# Side-chain swaps in an antibody against a cupin barrel protein

An exposed stretch of β-strand poses a mixed chemical problem: its backbone offers hydrogen bonds, while its side chains alternate between greasy and polar. The site on this target, a Cupin 2 conserved barrel domain protein from Pseudomonadota, combines such a strand with a short helix and several glutamates. The binder was an antibody Fv. All structures and binding effects were predicted in silico, not measured.

Target sequence: MHRDEFLAALSSEGFNEVVTVTREPNVALDLHAHPFEAKALILEGNLTIRTGRTDDDARTYSAGDVFHLAANIEHSEQYGPEGVSYLVGRK

Starting design: VH: QVQLLESGGGLVQPGGSLRLSCAASGFTFSRYFMSWVRQAPGKGLEWVSGILAFRGSTYYADSVKGRFTISRDNSKNTLYLQMNSLRAEDTAVYYCARQDDDEGRRGYFDYWGQGTLVTVSS VL: QSVLTQPPSASGTPGQRVTISCSGSSSILGLSAVSWYQQLPGTAPKLLIYKNNERPSGVPDRFSGSKSGTSASLAISGLQSEDEADYYCSAEDFSKDTWVFGGGTKLTVL

The two are predicted to dock like this:
């Protein structure tokens, strides 16, 4: 997805807090949840998100990919060998 | 305590080149997005360039794109700005600024150096 | 012209409350948090407010910020003579991975 298309979608969907986030290579965040809905466009590197209890629930997102998490969904995150940068809207 | 110290400013002719340095201490330099912000005499602040932590992806304002090159040496905790094809309108105080927080967000400039003056004049 | 619009000047007397506005487009202020910087004469800028309304350690609570829609405001209550400075708002332009500043407001304490 193009950046301008993504930003237009965030605006039309009522995301009013946007940040750019950068994470270290080869680091993981253990299972957690947020009280906010998150929609993100991967800018550089890759990120694996696991929302379920099996490997089939893991998804890897690379540059141009979008991920979307509803509020309060438990998940874990794994950052790739070059880290990750992403643009995320929150509401 | 976070400290940023710029150096390398001076007087240079139009079309000339200059390299600025910023020595960083008091934080894990390699984890932060770093920026240059400039201020022409009597004018406001203008963001010039930034560089991503880790991979060193670089970002530029349209006014300097193609002429300026930002770089970093994480082993020396030093940020650089190579300025080529300098113009009179590049005359400014150049500030080094840390732009990320310890959570990897880059939405504001939390620490600034004292600046180094670049004067582009015949 | 600055992408973020501030009044070029503001004034007040000691003890009063002063507000400084910052307005911009929905594509910038509709999405980005706003930060504010104080620049005393002859010095580097200093972070005053971030994430619209948060203060870093060491900034007095008489400085406060807010944002609604495409407009943001810095408020200074209990105005003091040392508050005489230039004030800049800033936001991110996510479409270009660039940052923008307002044109600045010169605050005079009468």
């Amino acid at each position: 997805m193009h950046r301008d298309e993504f930003l237009a979608a965030l605006s039309s969907e009522g995301f009013n807090e946007v940040v750019t986030v950068t994470r270290e290579p080869n680091v993981a965040l253990d299972l957690h949840a947020h009280p906010f809905e998150a929609k993100a466009l991967i800018l550089e590197g890759n990120l694996t998100i696991r929302t379920g209890r099996t490997d089939d629930d893991a998804r890897t997102y690379s540059a141009g990919d979008v991920f979307h998490l509803a509020a309060n969904i438990e998940h874990s995150e794994q950052y790739g060998p070059e880290g990750v940068s992403y643009l995320v809207g929150r509401k | 305590q976070v400290q940023l110290l710029e150096s390398g400013g001076g007087l240079v002719q139009p079309g000339g080149s200059l390299r600025l340095s910023c020595a960083a201490s008091g934080f894990t330099f390699s984890r932060y997005f770093m920026s240059w912000v400039r201020q022409a005499p009597g004018k406001g602040l203008e963001w010039v360039s930034g560089i991503l932590a880790f991979r060193g992806s670089t970002y530029y304002a349209d006014s300097v794109k193609g002429r300026f090159t930002i770089s970093r040496d994480n082993s020396k905790n030093t940020l650089y700005l190579q300025m080529n094809s300098l113009r009179a309108e590049d005359t400014a105080v150049y500030y080094c600024a840390r732009q990320d927080d310890d959570e990897g967000r880059r939405g504001y400039f939390d620490y600034w150096g004292q600046g180094t003056l670049v004067t582009v004049s015949s | 012209q600055s992408v973020l619009t501030q009044p070029p000047s503001a004034s007040g007397t000691p003890g009063q409350r002063v507000t400084i506005s910052c307005s911009g487009s929905s594509s910038i202020l509709g999405l980005s948090a706003v930060s504010w910087y104080q620049q005393l004469p002859g010095t580097a800028p200093k972070l005053l407010i971030y994430k619209n309304n948060e203060r870093p350690s060491g900034v007095p609570d008489r400085f406060s910020g807010s944002k609604s829609g495409t407009s943001a405001s810095l408020a200074i209550s209990g105005l003091q003579s040392e508050d005489e400075a230039d004030y800049y708002c800033s936001a991110e332009d996510f479409s270009k991975d660039t940052w923008v500043f307002g044109g600045g407001t010169k605050l005079t304490v009468l």

Numbering is sequential along each chain. Antibody residues are marked heavy or light, and all others belong to the target. Each round was compared with the working design, the best so far, which changed only where swaps are said to be kept.

## Round 1: heavy Phe54Leu and Arg106Phe

Heavy Phe54Leu with Arg106Phe was strongly disfavored by the calculation, and no reliable complex emerged. In CDR-H2, heavy Phe54 had lain across the target from Thr22 to Pro25, while heavy Arg106 in CDR-H3 had rested on Thr20. Leucine may cover that stretch less well than a flat ring, though either swap could be responsible.

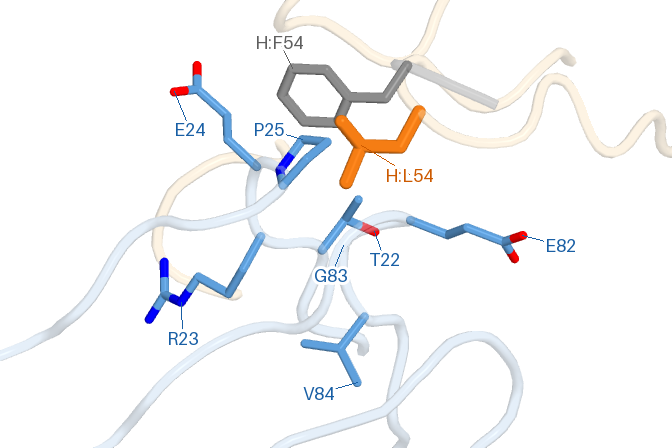
Heavy Phe54Leu near target Thr22 to Pro25, with the old side chain gray, the new one orange and target residues blue. Each close-up shows one of several predicted models, with close polar atoms joined by dashes; the text goes by what most predictions agree on, which may be fewer bonds.

## Round 2: heavy Leu52Lys and light Phe94Asn

Heavy Leu52Lys with light Phe94Asn came out far behind in the prediction, without a dependable binding mode. Heavy Leu52 in CDR-H2 had contacted Thr22. Light Phe94 in CDR-L3 had occupied a hydrophobic patch of Leu7, Val18, Val19 and Leu87, which a small polar amide would probably cover poorly.

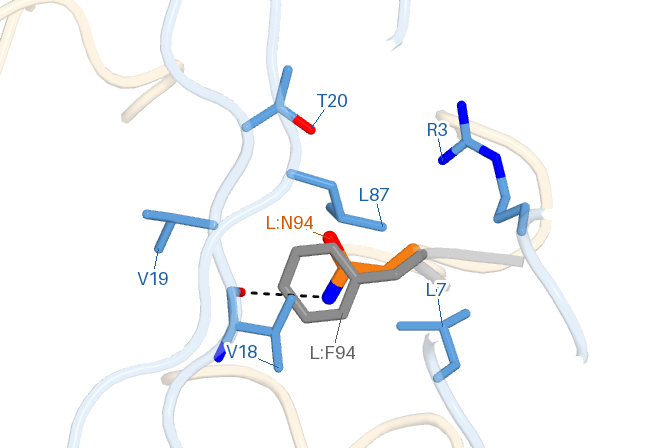
Light Phe94Asn with target Leu7, Val18, Val19 and Leu87.

## Round 3: light Leu31Tyr and Glu92Tyr

Light Leu31Tyr and Glu92Tyr together were expected to reduce affinity sharply, and the antibody could not be placed with confidence. Light Leu31 in CDR-L1 had nestled against Leu7, Ser11 and Val18, pairing backbones with Val18. Light Glu92 in CDR-L3 had hydrogen-bonded to Thr20. Two bulky rings may have crowded these contacts.

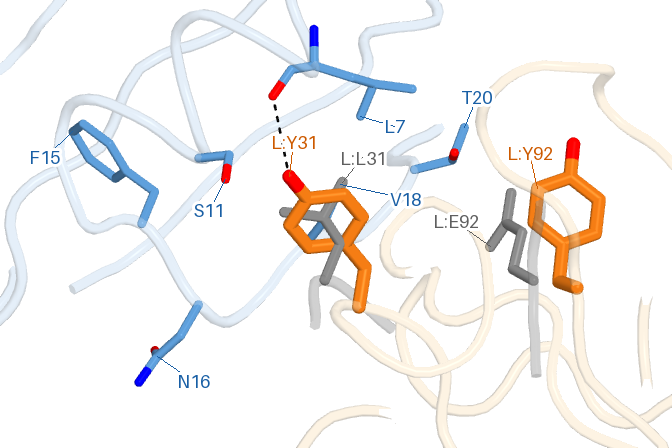
Light Leu31Tyr and Glu92Tyr near target Leu7, Val18 and Thr20.

## Round 4: heavy Leu52Glu and Arg105Val

Heavy Leu52Glu with Arg105Val was favored by the calculation, and both swaps were kept. Heavy Glu52 replaced a nonpolar contact with hydrogen bonds to Thr22 and Ser85, despite sitting near the like-charged Glu44. In CDR-H3, heavy Arg105 had been close to the positive Arg90, whereas valine settled against Val19. Both the new bonds and the relief of repulsion could have contributed.

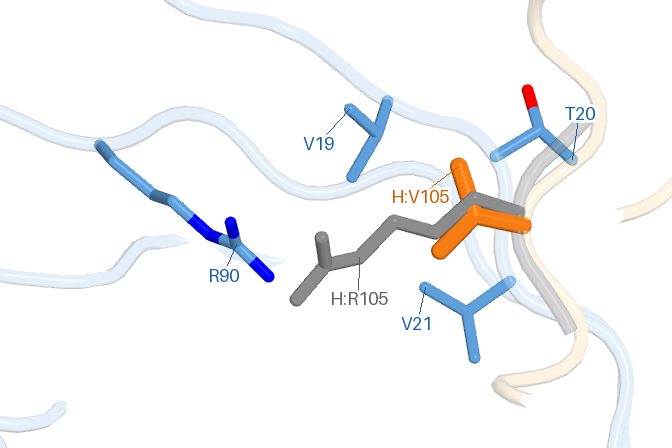
Heavy Arg105Val with target Val19 and Arg90.

## Round 5: heavy Phe54Tyr and Val105Pro

The combination of heavy Phe54Tyr and Val105Pro was expected to hurt. Heavy Tyr54 gained Thr22 and a hydrogen bond to Glu24 but left Pro25, and heavy Pro105 touched Thr22 instead of Val19. Hydrogen bonds were lost between heavy Glu52 and Ser85, heavy Ser57 and Glu44, and the backbones of heavy Gly104 and Thr22. Proline may have bent CDR-H3 out of register.

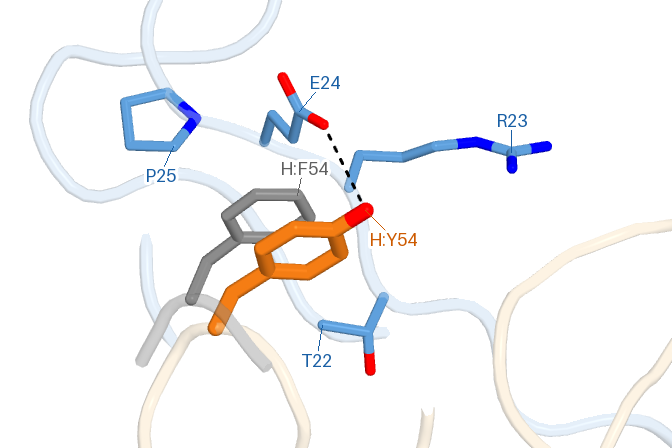
Heavy Phe54Tyr beside target Thr22 to Pro25.

## Round 6: heavy Arg55Ser, Ser57Phe and Gly104Asp

Heavy Arg55Ser, Ser57Phe and Gly104Asp were jointly predicted to be very harmful, leaving the docking uncertain. In CDR-H2, heavy Arg55 had formed a salt bridge with Glu44 and bonded to the Glu82 backbone, and heavy Ser57 had also bonded to Glu44. The replacements were poorly suited to that acidic corner. Aspartate also added bulk where heavy Gly104 had met the Thr22 backbone.

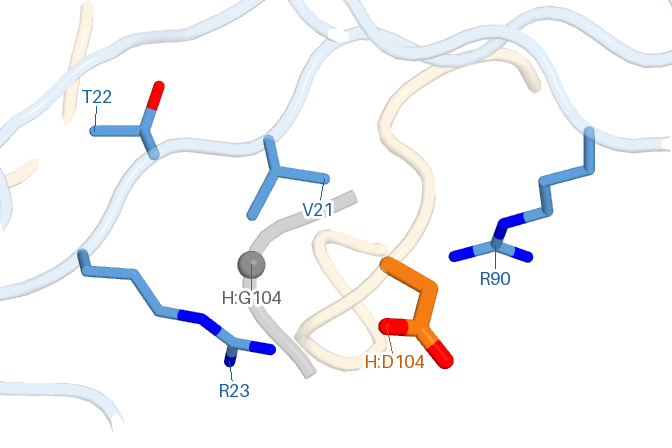
Heavy Gly104Asp, laid onto the earlier design's pose, near target Val21, Thr22 and Arg23.

## Round 7: heavy Arg31Glu, light Phe94Tyr and Asp97Glu

The calculation strongly disfavored heavy Arg31Glu with light Phe94Tyr and Asp97Glu, and gave no trustworthy complex. The CDR-H1 swap put an acid in place of heavy Arg31, the salt-bridge partner of Glu24. In CDR-L3, tyrosine added a hydroxyl to the ring that had occupied the hydrophobic patch, and glutamate lengthened the acid that had paired with Arg3. Their effects could not be separated.

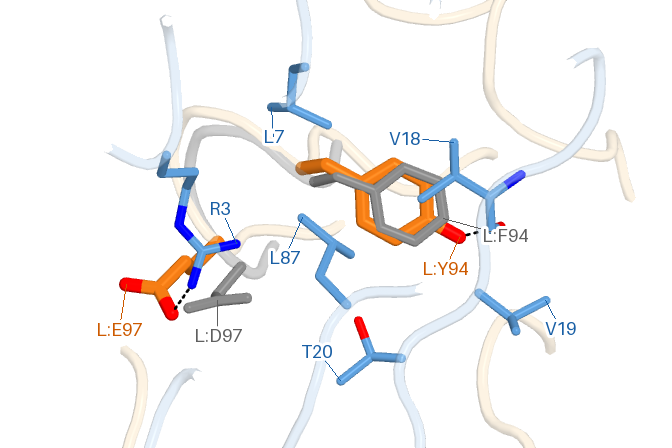
Light Phe94Tyr and Asp97Glu near target Arg3, Leu7 and Val18.

## Round 8: heavy Phe54His, Gly104Thr and light Leu31Arg

Heavy Phe54His and Gly104Thr with light Leu31Arg fell far behind in the prediction, with no well-defined placement. Histidine offered a smaller, more polar ring for Arg23 to Pro25, and threonine put a branched side chain at the backbone contact with Thr22. Arginine brought charge to where light Leu31 had met Leu7 and Val18. Any of these could be a mismatch.

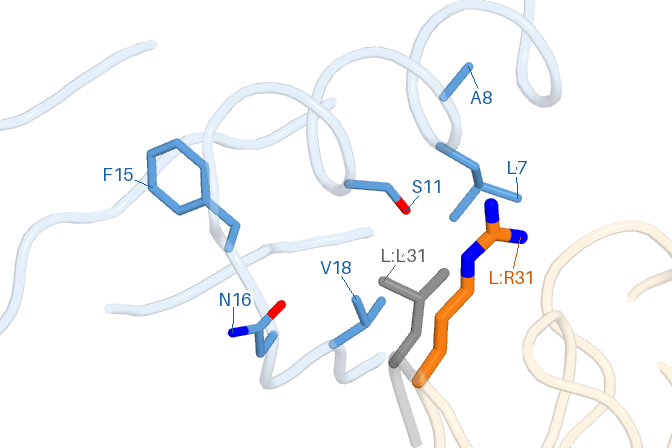
Light Leu31Arg near target Leu7, Phe15 and Val18.

## Round 9: heavy Glu52Asn, Val105Gly and light Phe94Leu

Heavy Glu52Asn and Val105Gly with light Phe94Leu were expected to reduce affinity. Heavy Asn52 only brushed Thr22 and Ser85, where glutamate had made hydrogen bonds. Neither heavy Gly105 nor light Leu94 reached Val19, although the leucine held the rest of the patch. Heavy Arg106 also came near the like-charged Arg3. The smaller side chains apparently left a thinner interface.

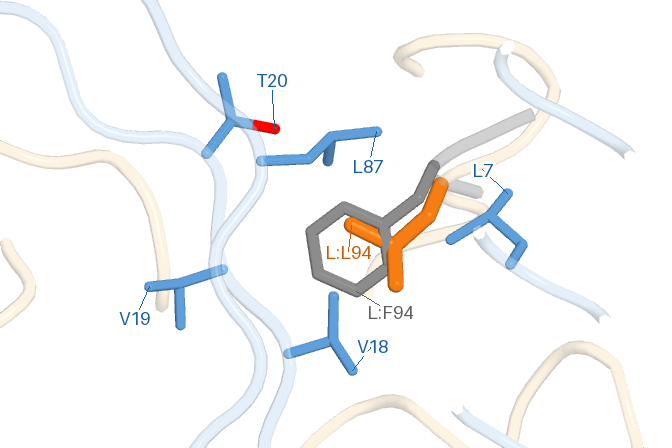
Light Phe94Leu with target Leu7, Val18, Val19 and Leu87.

## Round 10: heavy Ala53Pro

Heavy Ala53Pro was predicted to be helpful and entered the working design. The alanine had made no lasting target contact, and proline merely grazed Thr22. So small a contact hardly explains the gain. Proline restricts the backbone, so it may have steadied CDR-H2 between heavy Glu52 and Phe54.

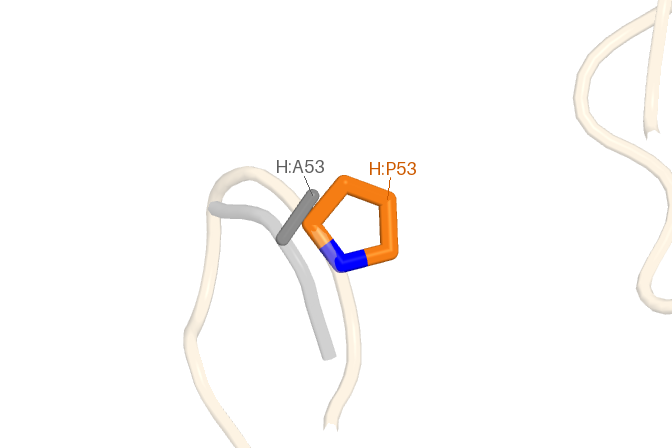
Heavy Ala53Pro, with no target residue close enough to be drawn.

## Round 11: heavy Phe54Tyr, Ser57Gly and Val105Leu

Heavy Phe54Tyr, Ser57Gly and Val105Leu together were expected to hurt badly. The ring kept its contacts with Thr22, Arg23 and Glu24, but heavy Gly57 lost the bond to Glu44, and heavy Leu105 shifted from Val19 to Val21. Backbone bonds from heavy Gly104 to Thr22 and heavy Arg106 to Thr20 disappeared, suggesting that CDR-H3 had slipped off the strand.

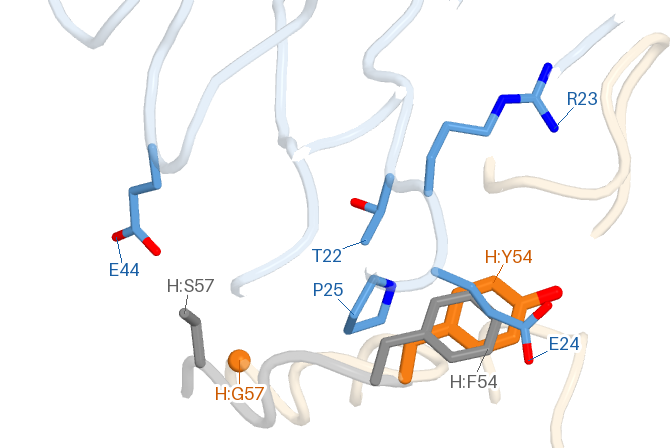
Heavy Phe54Tyr and Ser57Gly with target Thr22 to Pro25 and Glu44.

## Round 12: heavy Arg55Lys and light Gly30Thr

Heavy Arg55Lys with light Gly30Thr came out behind in the prediction. Lysine kept the Glu44 salt bridge but lost arginine's packing on Glu44 and Val84 and its bond to the Glu82 backbone, perhaps for lack of the broad guanidinium group. Light Thr30 in CDR-L1 skimmed Ser11 and Phe15 as well as Asn16.

Elsewhere, light Lys51 met Glu17 but approached the positive Arg90, and light Asn52 bonded to the Asn16 backbone. Heavy Ser57 and light Glu92 lost their hydrogen bonds, and light Phe94 left Val19.

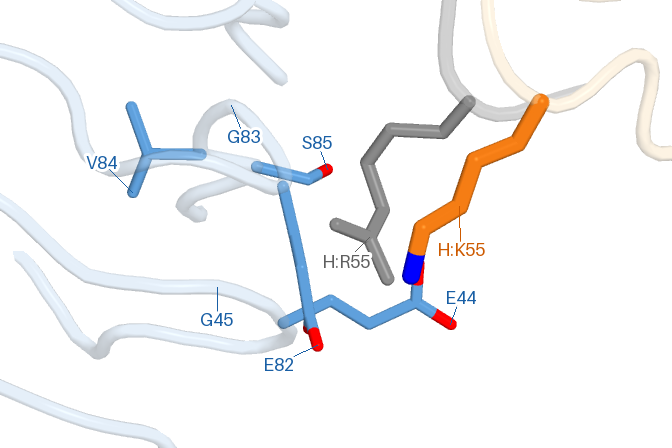
Heavy Arg55Lys with target Glu44, Glu82 and Val84.

## Round 13: heavy Phe54Tyr, light Ser32Ala and Asp97Ala

Heavy Phe54Tyr with light Ser32Ala and Asp97Ala was expected to enhance affinity, and all three were kept. Heavy Tyr54 extended the ring's coverage to Pro25, while light position 32 in CDR-L1 stayed clear of the target. Light Ala97 gave up the Arg3 salt bridge, but heavy Arg55 gained one with Glu82, and light Ser95 bonded to Asp4. Tyrosine had also appeared in two losing variants, so it could not take the credit alone.

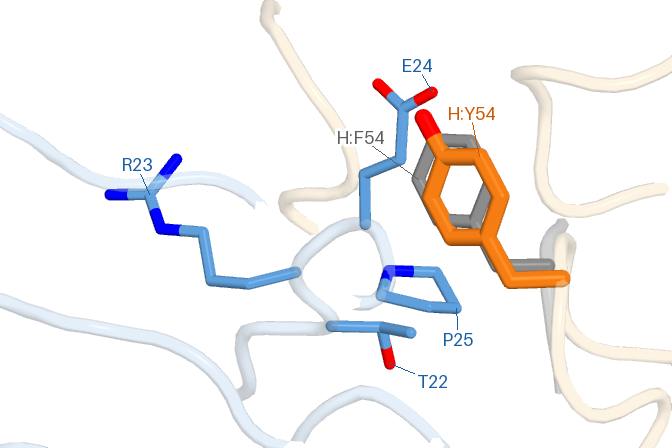
Heavy Phe54Tyr against target Thr22, Arg23, Glu24 and Pro25.

## Round 14: heavy Tyr54Trp, light Gly30Pro and Ser95Tyr

Heavy Tyr54Trp with light Gly30Pro and Ser95Tyr was predicted to be harmless but no improvement, and was not kept. Tryptophan covered the same stretch as tyrosine, and proline, like glycine, only grazed Asn16. Light Tyr95 in CDR-L3 traded the Asp4 hydrogen bond for packing against Asp4 and Leu7, possibly an even exchange.

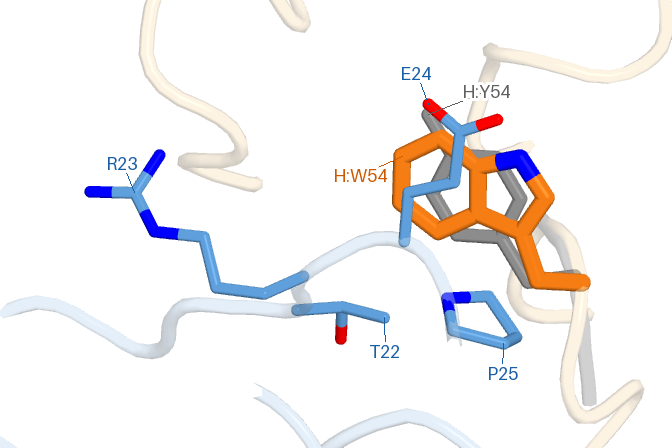
Heavy Tyr54Trp beside target Thr22 to Pro25.

## Round 15: heavy Tyr54Phe, light Glu92Leu and Phe94His

Heavy Tyr54Phe with light Glu92Leu and Phe94His was heavily disfavored by the calculation. Heavy Phe54 lost touch with Thr22, and light Leu92 could not replace glutamate's bond to Thr20. Light His94 retained the patch contacts and even added bonds to Thr20 and the Val18 backbone. The contacts did not fully explain so large a loss, though burying a polar ring may be costly.

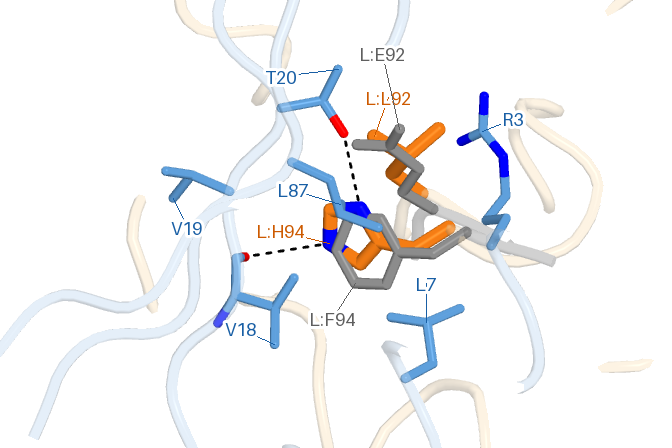
Light Phe94His and Glu92Leu with target Leu7, Val18, Thr20 and Leu87.

## Round 16: heavy Arg31Lys

Heavy Arg31Lys was predicted to be neutral and was set aside. By this stage the arginine made only glancing contact with Glu24, and lysine made no persistent contact. There was apparently little to lose here while the positive charge remained.

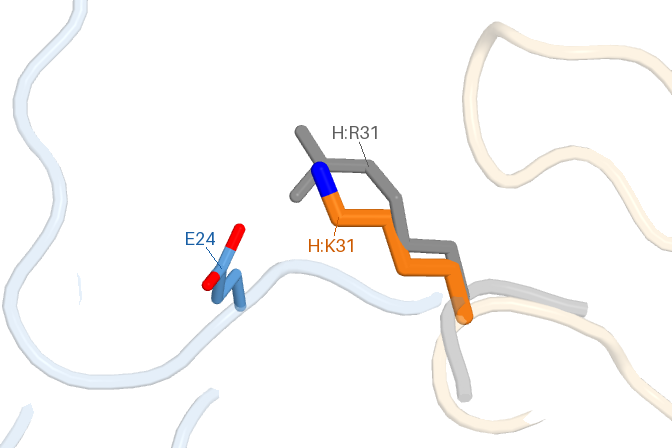
Heavy Arg31Lys near target Glu24.

## Round 17: heavy Ser57Trp and Tyr59Asn

The prediction put heavy Ser57Trp with Tyr59Asn behind the working design. Tryptophan leaned on Glu44 without serine's hydrogen bond, and heavy Asn59 in CDR-H2 lost tyrosine's faint contact with the same residue. The carboxylate was probably better served by a small hydroxyl than by ring packing.

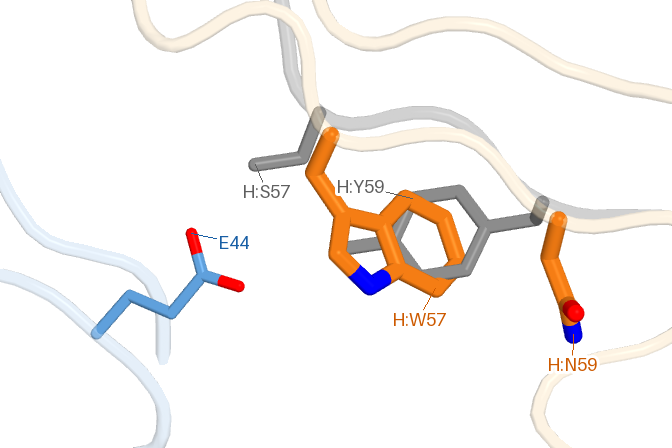
Heavy Ser57Trp and Tyr59Asn near target Glu44.

## Round 18: light Phe94Ser and Ser95Asp

Light Phe94Ser with Ser95Asp was expected to reduce affinity greatly. Light Ser94 kept the backbone bond to Arg3 and contact with Leu7 but abandoned Val18, Val19 and Leu87. Light Asp95 lost the bond to Asp4 and only skimmed Arg3 and Leu7. An uncovered patch and two neighboring acids were both plausible causes.

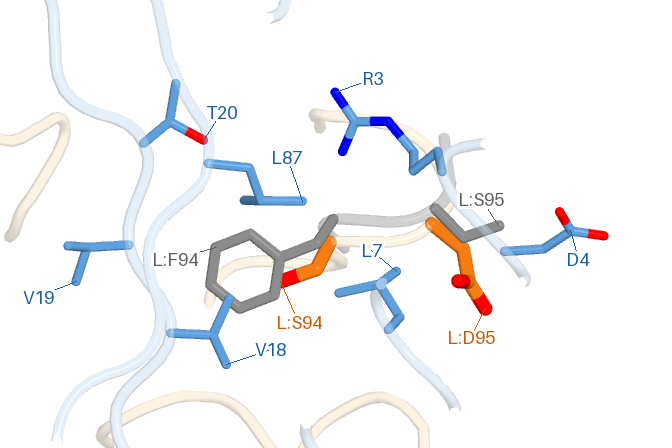
Light Phe94Ser and Ser95Asp with target Arg3, Asp4, Leu7, Val18 and Leu87.

## The resulting design

The best design came from round 13 and carried heavy Leu52Glu, Ala53Pro, Phe54Tyr and Arg105Val with light Ser32Ala and Asp97Ala. It came out far ahead of the start in the prediction, although its modelled interface was only moderately certain.

Final design: VH: QVQLLESGGGLVQPGGSLRLSCAASGFTFSRYFMSWVRQAPGKGLEWVSGIEPYRGSTYYADSVKGRFTISRDNSKNTLYLQMNSLRAEDTAVYYCARQDDDEGVRGYFDYWGQGTLVTVSS VL: QSVLTQPPSASGTPGQRVTISCSGSSSILGLAAVSWYQQLPGTAPKLLIYKNNERPSGVPDRFSGSKSGTSASLAISGLQSEDEADYYCSAEDFSKATWVFGGGTKLTVL

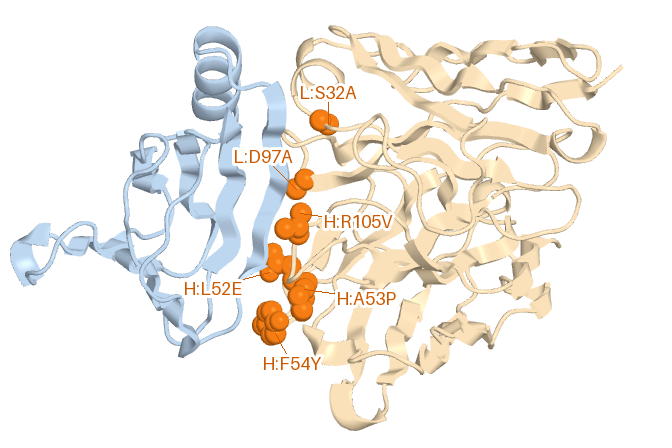
The whole final complex, with the target pale blue, the binder pale orange and side chains that differ from the start as orange spheres.

## What this target wants from a binder

The predictions favored nonpolar cover for the patch around Leu7 and Val18, from light Phe94 and Leu31. Along the strand, they favored backbone bonds from heavy Gly104 and Arg106, heavy Val105 against Val19, and light Glu92 bonded to Thr20. In CDR-H2, they favored heavy Glu52 toward Ser85, Pro53, and a large aromatic ring at 54 across Thr22 to Pro25. The acidic corner of Glu44 and Glu82 was best met by heavy Arg55 and Ser57.

Variants fared worse in the calculation when they made light 31 or 94 more polar, shrank light 94, added a side chain at heavy 104, or removed the hydrogen bonds to Glu44 or Thr20. Positive charge near Arg90 also seemed best avoided. Most swaps were tested in groups, so these preferences are inferences, and only heavy Pro53 showed a predicted gain on its own.